Student: The target is acylphosphatase from Alphaproteobacteria: MTDEVITRHVLISGRVQGVGYRAWCRREAEERGLSGWVRNRQNGDVEAVFSGPPEAVEAIILACRKGPGWARVDDVEIISDGAPIRGPFEMRATR

The starting antibody Fv, numbered sequentially along each chain, is: VH: EVQLVESGGGLVQPGGSLKLSCAASGFTFSKYAMNWVRQAPGKGLEWVARIREKLLGYDTYYADSVKDRFTISRDDSKNTAYLQMNNLKTEDTAVYYCARGAAIRGTNLDYWGQGTLVTVSS VL: QTVVTQEPSLTVSPGGTVTLTCGSSTGAVDELHLANWVQQKPGQAPRGLIGSTSKRFSGTPARFSGSLLGGKAALTLSGVQPEDEAEYYCLLRYSPLPVFGGGTKLTVL

Predicted structure:
């Protein structure tokens, strides 16, 4: 049995801004009981951090490959791990 | 103990085909992206192709110079990545390396093989 | 088209300090470029040194450090050893495809 929590920092590229990606991402994270955040980046990427049980974090990362219906996702890359995050999943301002 | 061993290089005429293999050991192969990088004689490194790990759906990516001629694939049960090269041109002459994407940052390359030489010449 | 630019060659004395840089034609290099430094000694296969700008891979000597400096990625070697004579390539992430720089030939004299 494992109580393990993992945290993954993810970049999503393609036509992923202006297509409801962040709202879709927050809903998916909330349905999976994940903590973290999502935001747009000025280079056109969506940036997210997912924290929670490994199977739930991996599931949302796999879902990010498709995204909401109007998205065209060109790549999903896991760029960092990190310490556990607690609290509700948040949408953050563009950076 | 991570090891990557390329094979399948050789001499081929323009328009020909070769299939390269990259046999991997010392790590859980299915958890890592795999890349091909080439180096023409006396030149620098050129990224050629990437195939994502199982978690990221085995998605593939190609440099424009090889797109539609080269196909990257993998067989996780054999711990092997492949590069099928078709319609080869003289400018494809290079040492071909396979390289492992890091466990995090799969576009960053940590371990490399020793390379296999492909020569495309009439 | 995207060009990644490195100094063609640099020279350093044993025990000295040298900084190699990696610039992008698209603007300043930042943390999202995930700069990756790769070493290739003469006659040998390449070897990864640093990823994600500053994180040394397993087995990378501590004398190698990575950073962002003046809008470029930088690889600093402190206390250079004769065996550090090599060509050093920078690889930058551009979604979805990465791009190598032309490489820097480091001579240790």
């Amino acid at each position: 049995m494992t109580d393990e929590v993992i945290t993954r920092h993810v970049l999503i590229s393609g036509r992923v801004q202006g297509v409801g990606y962040r709202a879709w991402c927050r809903r998916e994270a909330e349905e999976r009981g994940l903590s973290g955040w999502v935001r747009n980046r000025q280079n056109g990427d969506v940036e997210a951090v997912f924290s929670g049980p490994p199977e739930a974090v991996e599931a949302i990362i796999l879902a990010c490959r498709k995204g909401p219906g109007w998205a065209r996702v060109d790549d999903v890359e896991i760029i960092s791990d990190g310490a556990p995050i607690r609290g509700p999943f948040e949408m953050r301002a563009t950076r | 103990e991570v090891q990557l061993v390329e094979s399948g290089g050789g001499l081929v005429q323009p328009g020909g085909s070769l299939k390269l293999s990259c046999a991997a050991s010392g790590f859980t192969f299915s958890k890592y992206a795999m890349n091909w990088v080439r180096q023409a004689p006396g030149k620098g490194l050129e990224w050629v192709a990437r195939i994502r790990e199982k978690l990221l759906g085995y998605d593939t990516y190609y440099a424009d110079s090889v797109k539609d001629r080269f196909t990257i694939s993998r067989d996780d049960s054999k711990n092997t990545a492949y590069l099928q090269m078709n319609n080869l041109k003289t400018e494809d002459t290079a040492v071909y390396y396979c390289a492992r994407g890091a466990a995090i940052r799969g576009t960053n390359l940590d371990y490399w093989g020793q390379g296999t030489l492909v020569t495309v010449s009439s | 088209q995207t060009v990644v630019t490195q100094e063609p060659s640099l020279t350093v004395s044993p025990g000295g300090t040298v900084t190699l840089t990696c610039g992008s034609s698209t603007g300043a290099v930042d943390e999202l470029h995930l700069a990756n430094w790769v070493q290739q000694k003469p006659g040998q296969a390449p070897r990864g040194l640093i990823g994600s700008t500053s994180k040394r891979f397993s087995g990378t000597p501590a004398r190698f450090s990575g950073s962002l400096l003046g809008g470029k990625a930088a690889l600093t070697l402190s206390g250079v050893q004769p065996e550090d004579e090599a060509e050093y390539y920078c690889l930058l992430r551009y979604s979805p495809l990465p791009v190598f720089g032309g490489g820097t030939k480091l001579t240790v004299l």

Tutor: All the structures and binding outcomes we discuss are computed predictions, not measurements.

Student: Should H:leucine 55 to phenylalanine, in CDR-H2, be avoided?

Tutor: Not necessarily; it is predicted to be neutral. H:Leu55 rests against the target's Glu58, and the ring also reaches Ile61 and Leu62, but H:Leu56 loses Val76. The start remains our working design. H: and L: mark the heavy and light chains; unprefixed residues are the target's.

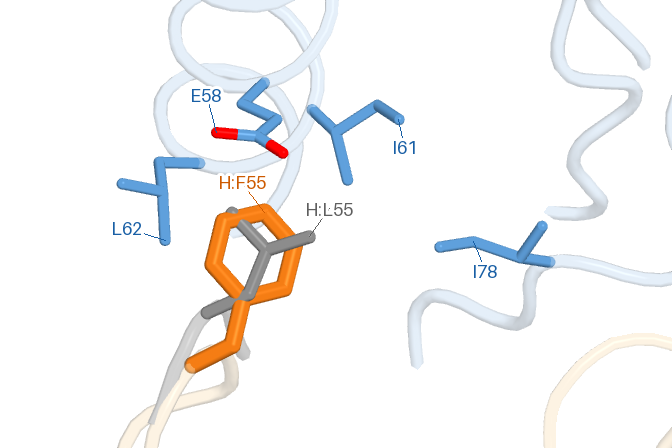
H:leucine 55 to phenylalanine near Glu58, Ile61 and Leu62, with the old side chain gray, the new one orange and target residues blue. Here and below, any dashes link polar atoms that lie close in one sampled model; the description keeps to bonds found in a majority of the models.

Student: Would combining H:arginine 50 to asparagine, H:glycine 106 to leucine and L:arginine 93 to aspartate disrupt binding?

Tutor: Yes, severely, in the prediction, and no reliable pose emerges. In the working design, H:Arg50 forms a salt bridge with Asp75, and L:Arg93 with Asp45 and Glu77. Removing both positive charges and adding a negative one probably suits this acidic patch badly. Leucine might also crowd Glu77, but the effects can't be separated.

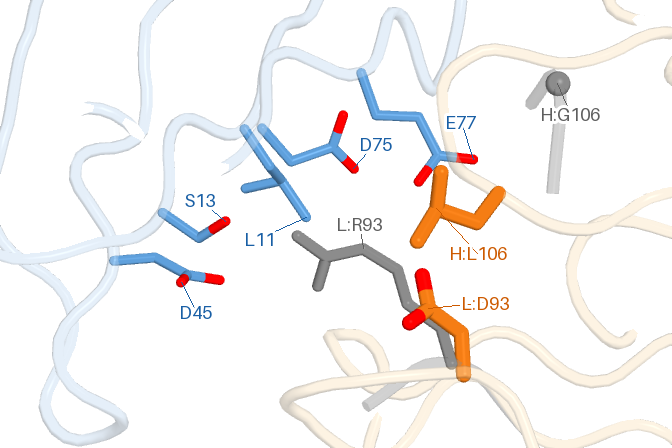
L:arginine 93 to aspartate and H:glycine 106 to leucine, overlaid on the earlier pose near Asp45, Asp75 and Glu77.

Student: Is H:isoleucine 104 to tyrosine, in CDR-H3, likely to hurt the interaction?

Tutor: Yes, it is predicted to hurt. The isoleucine lies along the strand bearing Ile78, Ile79 and Ser80. Tyrosine keeps Ile78, reaches Asp81 and hydrogen-bonds to Arg8, while its backbone bonds to Ile79. However, Glu77 loses its salt bridge with L:Arg93 and its packing with H:Thr107, which may outweigh those gains.

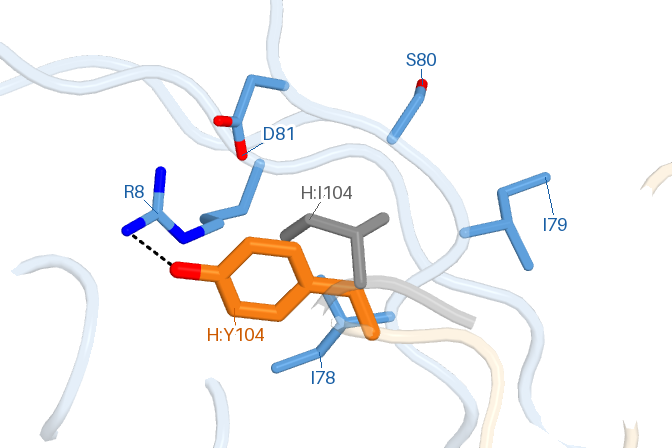
H:isoleucine 104 to tyrosine beside Arg8, Ile78, Ile79 and Asp81.

Student: Describe how the H:leucine 56 to glutamate variant binds compared with the working design.

Tutor: It is expected to bind far more weakly. This CDR-H2 leucine touches Val76, and its backbone hydrogen-bonds to Arg65. With glutamate, the antibody can't be placed with confidence, plausibly because burying a charge among hydrophobic residues is costly.

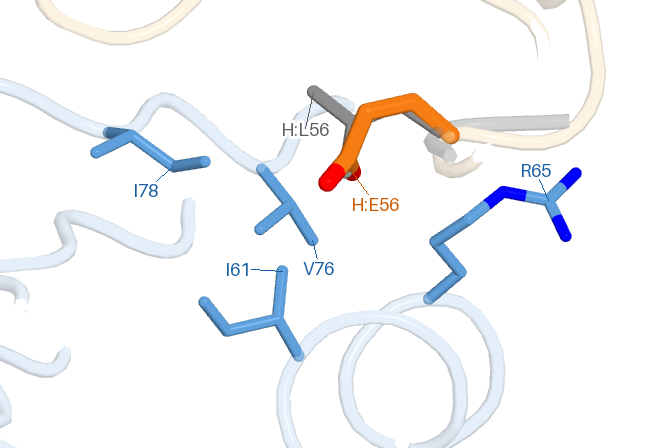
H:leucine 56 to glutamate, overlaid on the earlier pose near Ile61, Arg65, Val76 and Ile78.

Student: Should H:leucine 56 to tyrosine be avoided?

Tutor: Yes, predicted binding drops sharply. Tyrosine keeps the backbone bond and meets Ile61, Arg65 and Ile78, but leaves Val76, and H:Leu55 comes off Glu58. Its hydroxyl may fit poorly in this greasy spot, though the contacts hardly explain so large a drop.

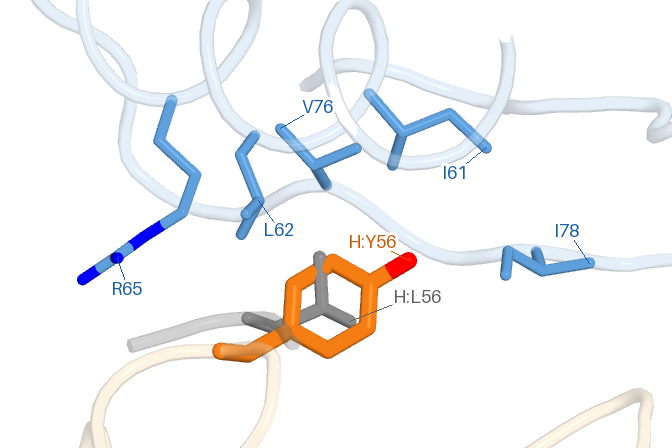
H:leucine 56 to tyrosine among Ile61, Arg65, Val76 and Ile78.

Student: Would H:arginine 52 to lysine, H:leucine 56 to phenylalanine and H:arginine 105 to proline together disrupt binding?

Tutor: No, they enhance modelled binding, and this becomes the working design. H:Phe56 keeps Val76 and adds Ile61 and Ile78, spanning helix and strand with a ring that has no hydroxyl to bury. H:Lys52 retains the Asp75 salt bridge and bonds to the Val76 backbone, while its Glu77 bridge passes to H:Arg50. H:Pro105 keeps Ile79 and adds Glu77, although that glutamate loses polar links to L:Arg93 and H:Thr107. No single mutation can take the credit.

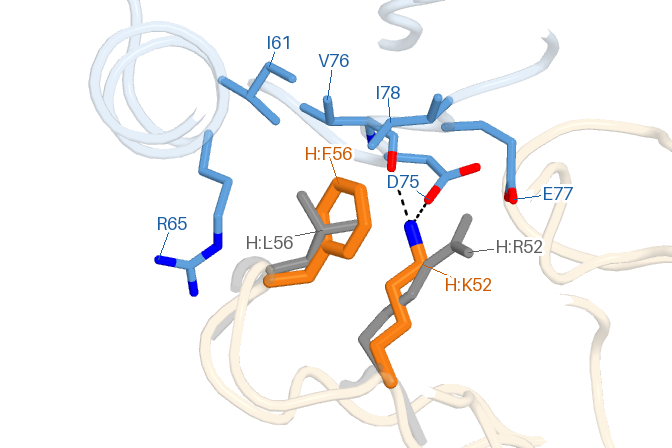
H:leucine 56 to phenylalanine and H:arginine 52 to lysine near Ile61, Asp75, Val76 and Ile78.

Student: Is the combination of H:leucine 55 to methionine, H:glycine 106 to valine and L:glutamate 31 to aspartate likely to hurt?

Tutor: No, the predicted interaction stays about the same, so none is kept. Methionine adds Leu62, valine trades glycine's backbone bond to Glu77 for packing, and the shorter aspartate loses the salt bridge to Arg41. Gains and losses may cancel.

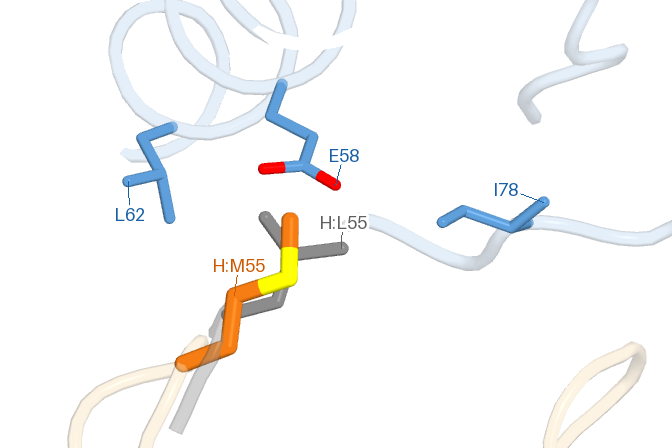
H:leucine 55 to methionine near Glu58 and Leu62.

Student: How does the H:glycine 57 to leucine variant compare?

Tutor: It is predicted to bind more tightly, and becomes the working design. Glycine only grazes Arg65, whereas leucine lies against Leu62 and Arg65 on the helix. Covering that surface seems worth losing the backbone bond from H:Phe56 to Arg65.

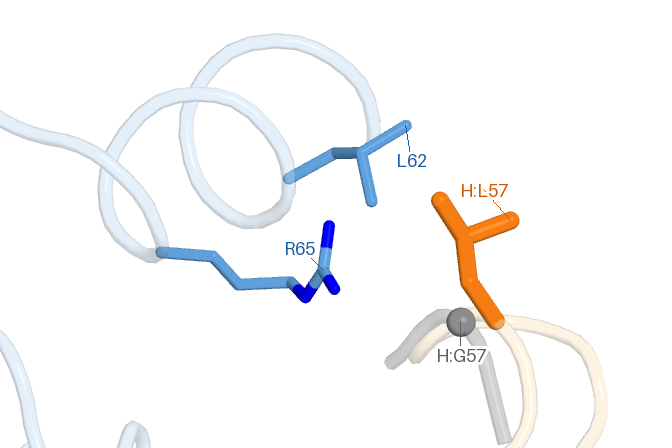
H:glycine 57 to leucine beside Leu62 and Arg65.

Student: Should H:phenylalanine 56 to aspartate be avoided?

Tutor: Yes, computed binding falls steeply. The backbone bond to Arg65 returns, but the packing against Ile61, Val76 and Ile78 disappears, and H:Leu55 loses Glu58. As with glutamate, an acid appears unsuited to this hydrophobic patch.

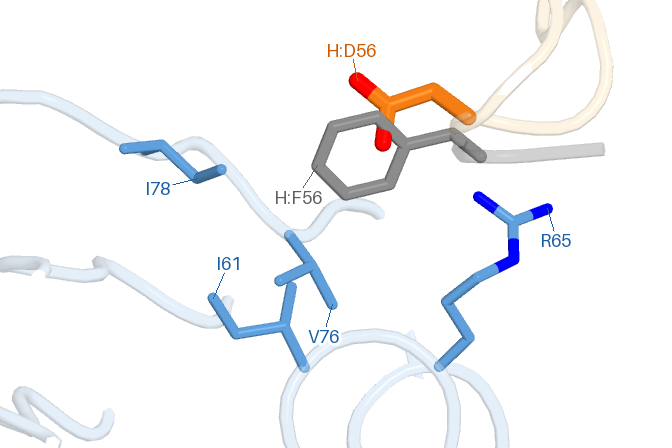
H:phenylalanine 56 to aspartate among Ile61, Arg65, Val76 and Ile78.

Student: Would H:leucine 57 to isoleucine disrupt binding?

Tutor: No, predicted binding looks undisturbed. Both isomers cover Leu62 and Arg65, so the branching seems to matter little. Leucine stays.

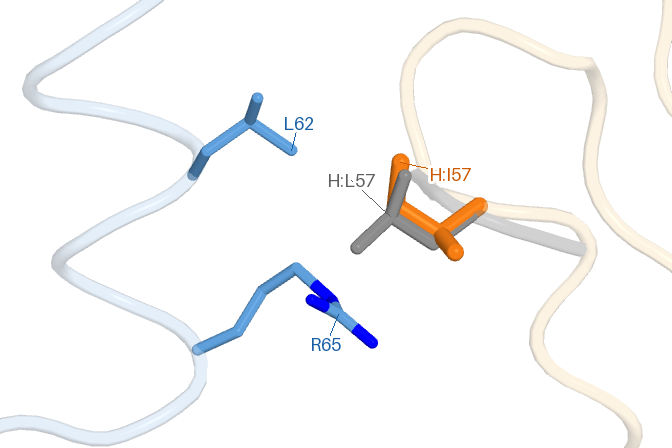
H:leucine 57 to isoleucine beside Leu62 and Arg65.

Student: Is H:leucine 55 to phenylalanine likely to hurt in the current working design?

Tutor: No, it is predicted to help, and is carried forward. The ring again extends from Glu58 to Ile61 and Leu62, but this time no neighbor loses a contact. Perhaps H:Phe56 and H:Leu57 accommodate it better than the original loop does.

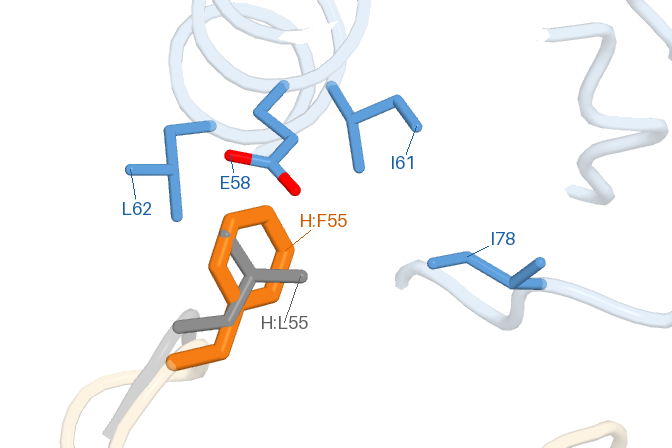
H:leucine 55 to phenylalanine near Glu58, Ile61 and Leu62.

Student: Describe how the variant with L:leucine 34 to phenylalanine, in CDR-L1, binds.

Tutor: Much as the working design does, by prediction, so leucine stays. The ring keeps Ile79 and adds Leu11, but H:Ile104 loses a contact it now has with Arg8, and Glu77 changes partners.

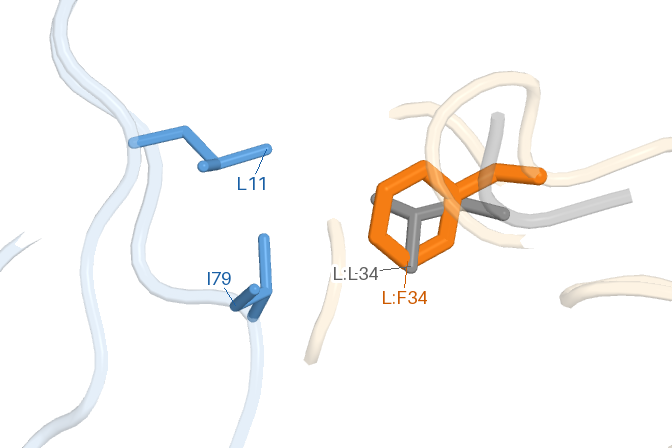
L:leucine 34 to phenylalanine beside Leu11 and Ile79.

Student: Should H:proline 105 to histidine be avoided?

Tutor: Not necessarily; it is modelled as neutral, and proline remains. Histidine touches Ile79, as proline and the original arginine do, so that contact seems undemanding. Nearby salt bridges rearrange without apparent benefit.

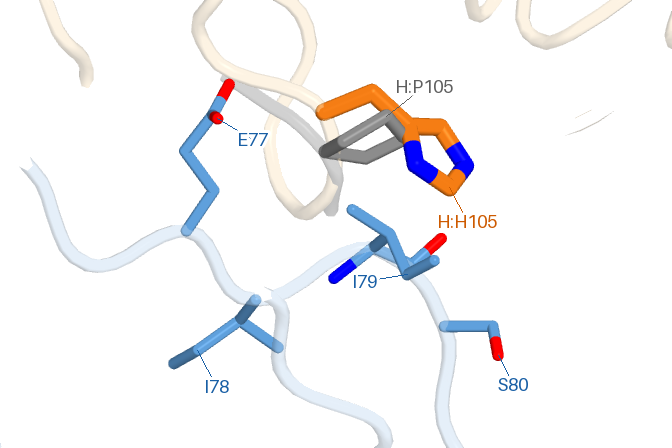
H:proline 105 to histidine along the strand from Glu77 to Ser80.

Student: Would L:leucine 32 to tyrosine disrupt binding?

Tutor: No, computed binding is essentially unchanged. Tyrosine keeps Leu11 and Arg41, reaches Ile79 and hydrogen-bonds to Glu47. Meanwhile H:Ile104 loses Ile79 and L:Arg93 loses Asp45, possibly offsetting the gain. It isn't adopted.

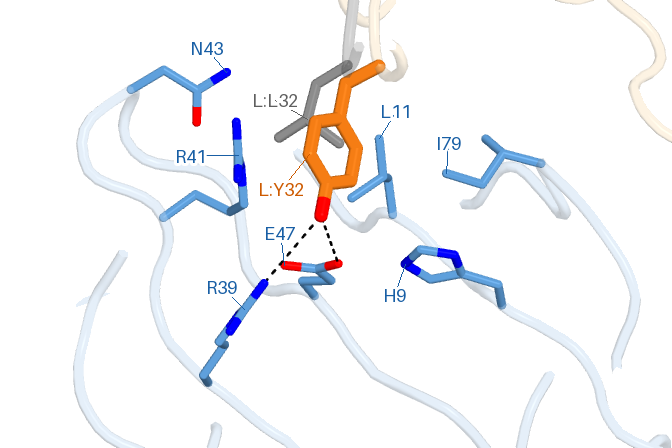
L:leucine 32 to tyrosine near Leu11, Arg41, Glu47 and Ile79.

Student: Is H:isoleucine 104 to tyrosine likely to hurt in this background?

Tutor: No, here the interaction is expected to stay about level, and isoleucine remains. Tyrosine hydrogen-bonds to Arg8 but gives up Ile79. Unlike before, no salt bridge is lost, which may explain the milder result.

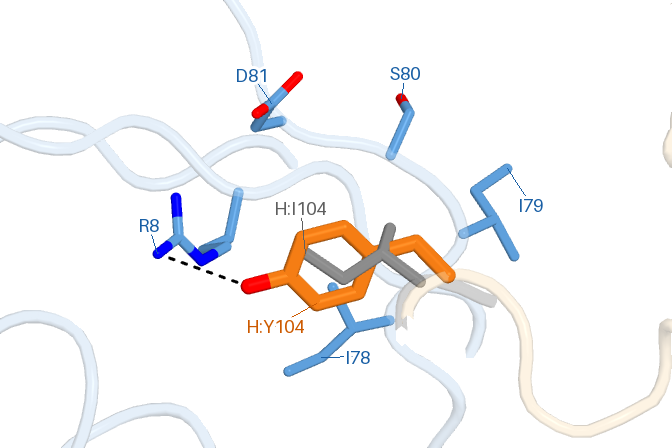
H:isoleucine 104 to tyrosine beside Arg8, Ile78 and Ser80.

Student: How does the H:isoleucine 104 to tryptophan variant compare?

Tutor: Its predicted binding roughly matches the working design's, so it isn't kept. Tryptophan covers Arg8, Ile78, Ile79 and Ser80, just as isoleucine does. The extra bulk finds no new partner.

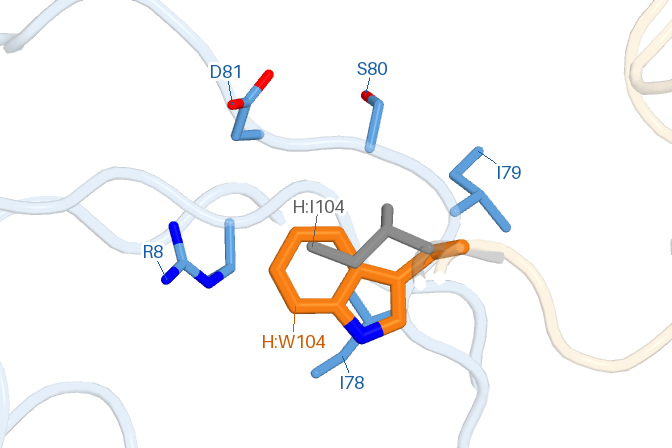
H:isoleucine 104 to tryptophan beside Arg8, Ile78, Ile79 and Ser80.

Student: Should L:aspartate 30 to leucine be avoided?

Tutor: Not necessarily; the prediction is neutral. Either side chain only brushes Arg41, probably too lightly to matter. Aspartate stays.

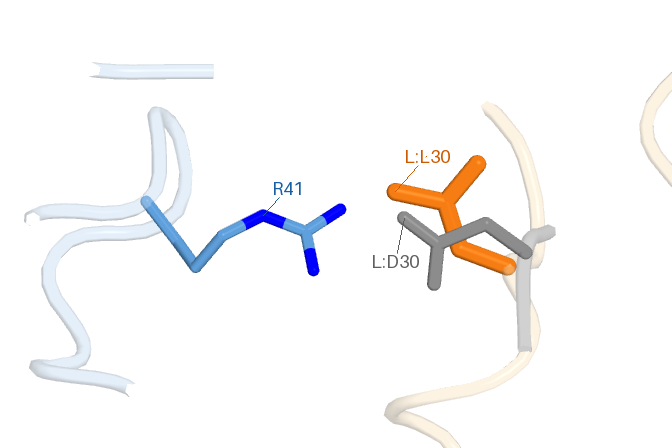
L:aspartate 30 to leucine near Arg41.

Student: Which design comes out best overall?

Tutor: The one carrying H:Lys52, H:Phe55, H:Phe56, H:Leu57 and H:Pro105. It is predicted to bind far better than the start, with a confidently modelled interface.

Its sequence is: VH: EVQLVESGGGLVQPGGSLKLSCAASGFTFSKYAMNWVRQAPGKGLEWVARIKEKFFLYDTYYADSVKDRFTISRDDSKNTAYLQMNNLKTEDTAVYYCARGAAIPGTNLDYWGQGTLVTVSS VL: QTVVTQEPSLTVSPGGTVTLTCGSSTGAVDELHLANWVQQKPGQAPRGLIGSTSKRFSGTPARFSGSLLGGKAALTLSGVQPEDEAEYYCLLRYSPLPVFGGGTKLTVL

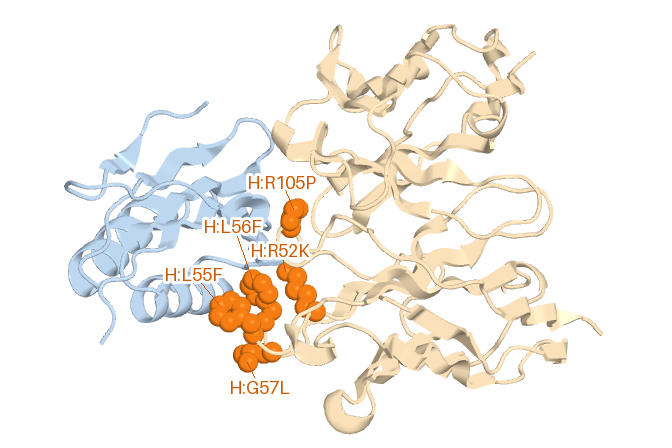
The whole final complex, with the target pale blue, the binder pale orange and side chains that differ from the start as orange spheres.

Student: What does this target want from a binder?

Tutor: The predictions favor hydrophobic CDR-H2 side chains where the target's helix meets its strand. That means phenylalanine at H:56 against Ile61, Val76 and Ile78, leucine or isoleucine at H:57 against Arg65, and, in that setting, phenylalanine at H:55 along the helix.

They also favor complementary charges and hydrogen bonds: H:Lys52 with Asp75 and Glu77, L:Arg93 with Asp45, H:Asp59 with Arg65, and H:Tyr61 with Asp75 and the Asp74 backbone. Moderate nonpolar residues at H:104, H:105, L:32 and L:34 suffice around Ile79 and Leu11, where aromatic replacements bring no predicted gain.

They argue against acids or tyrosine at H:56 and, less certainly, against stripping away the positive charges that face the acidic patch.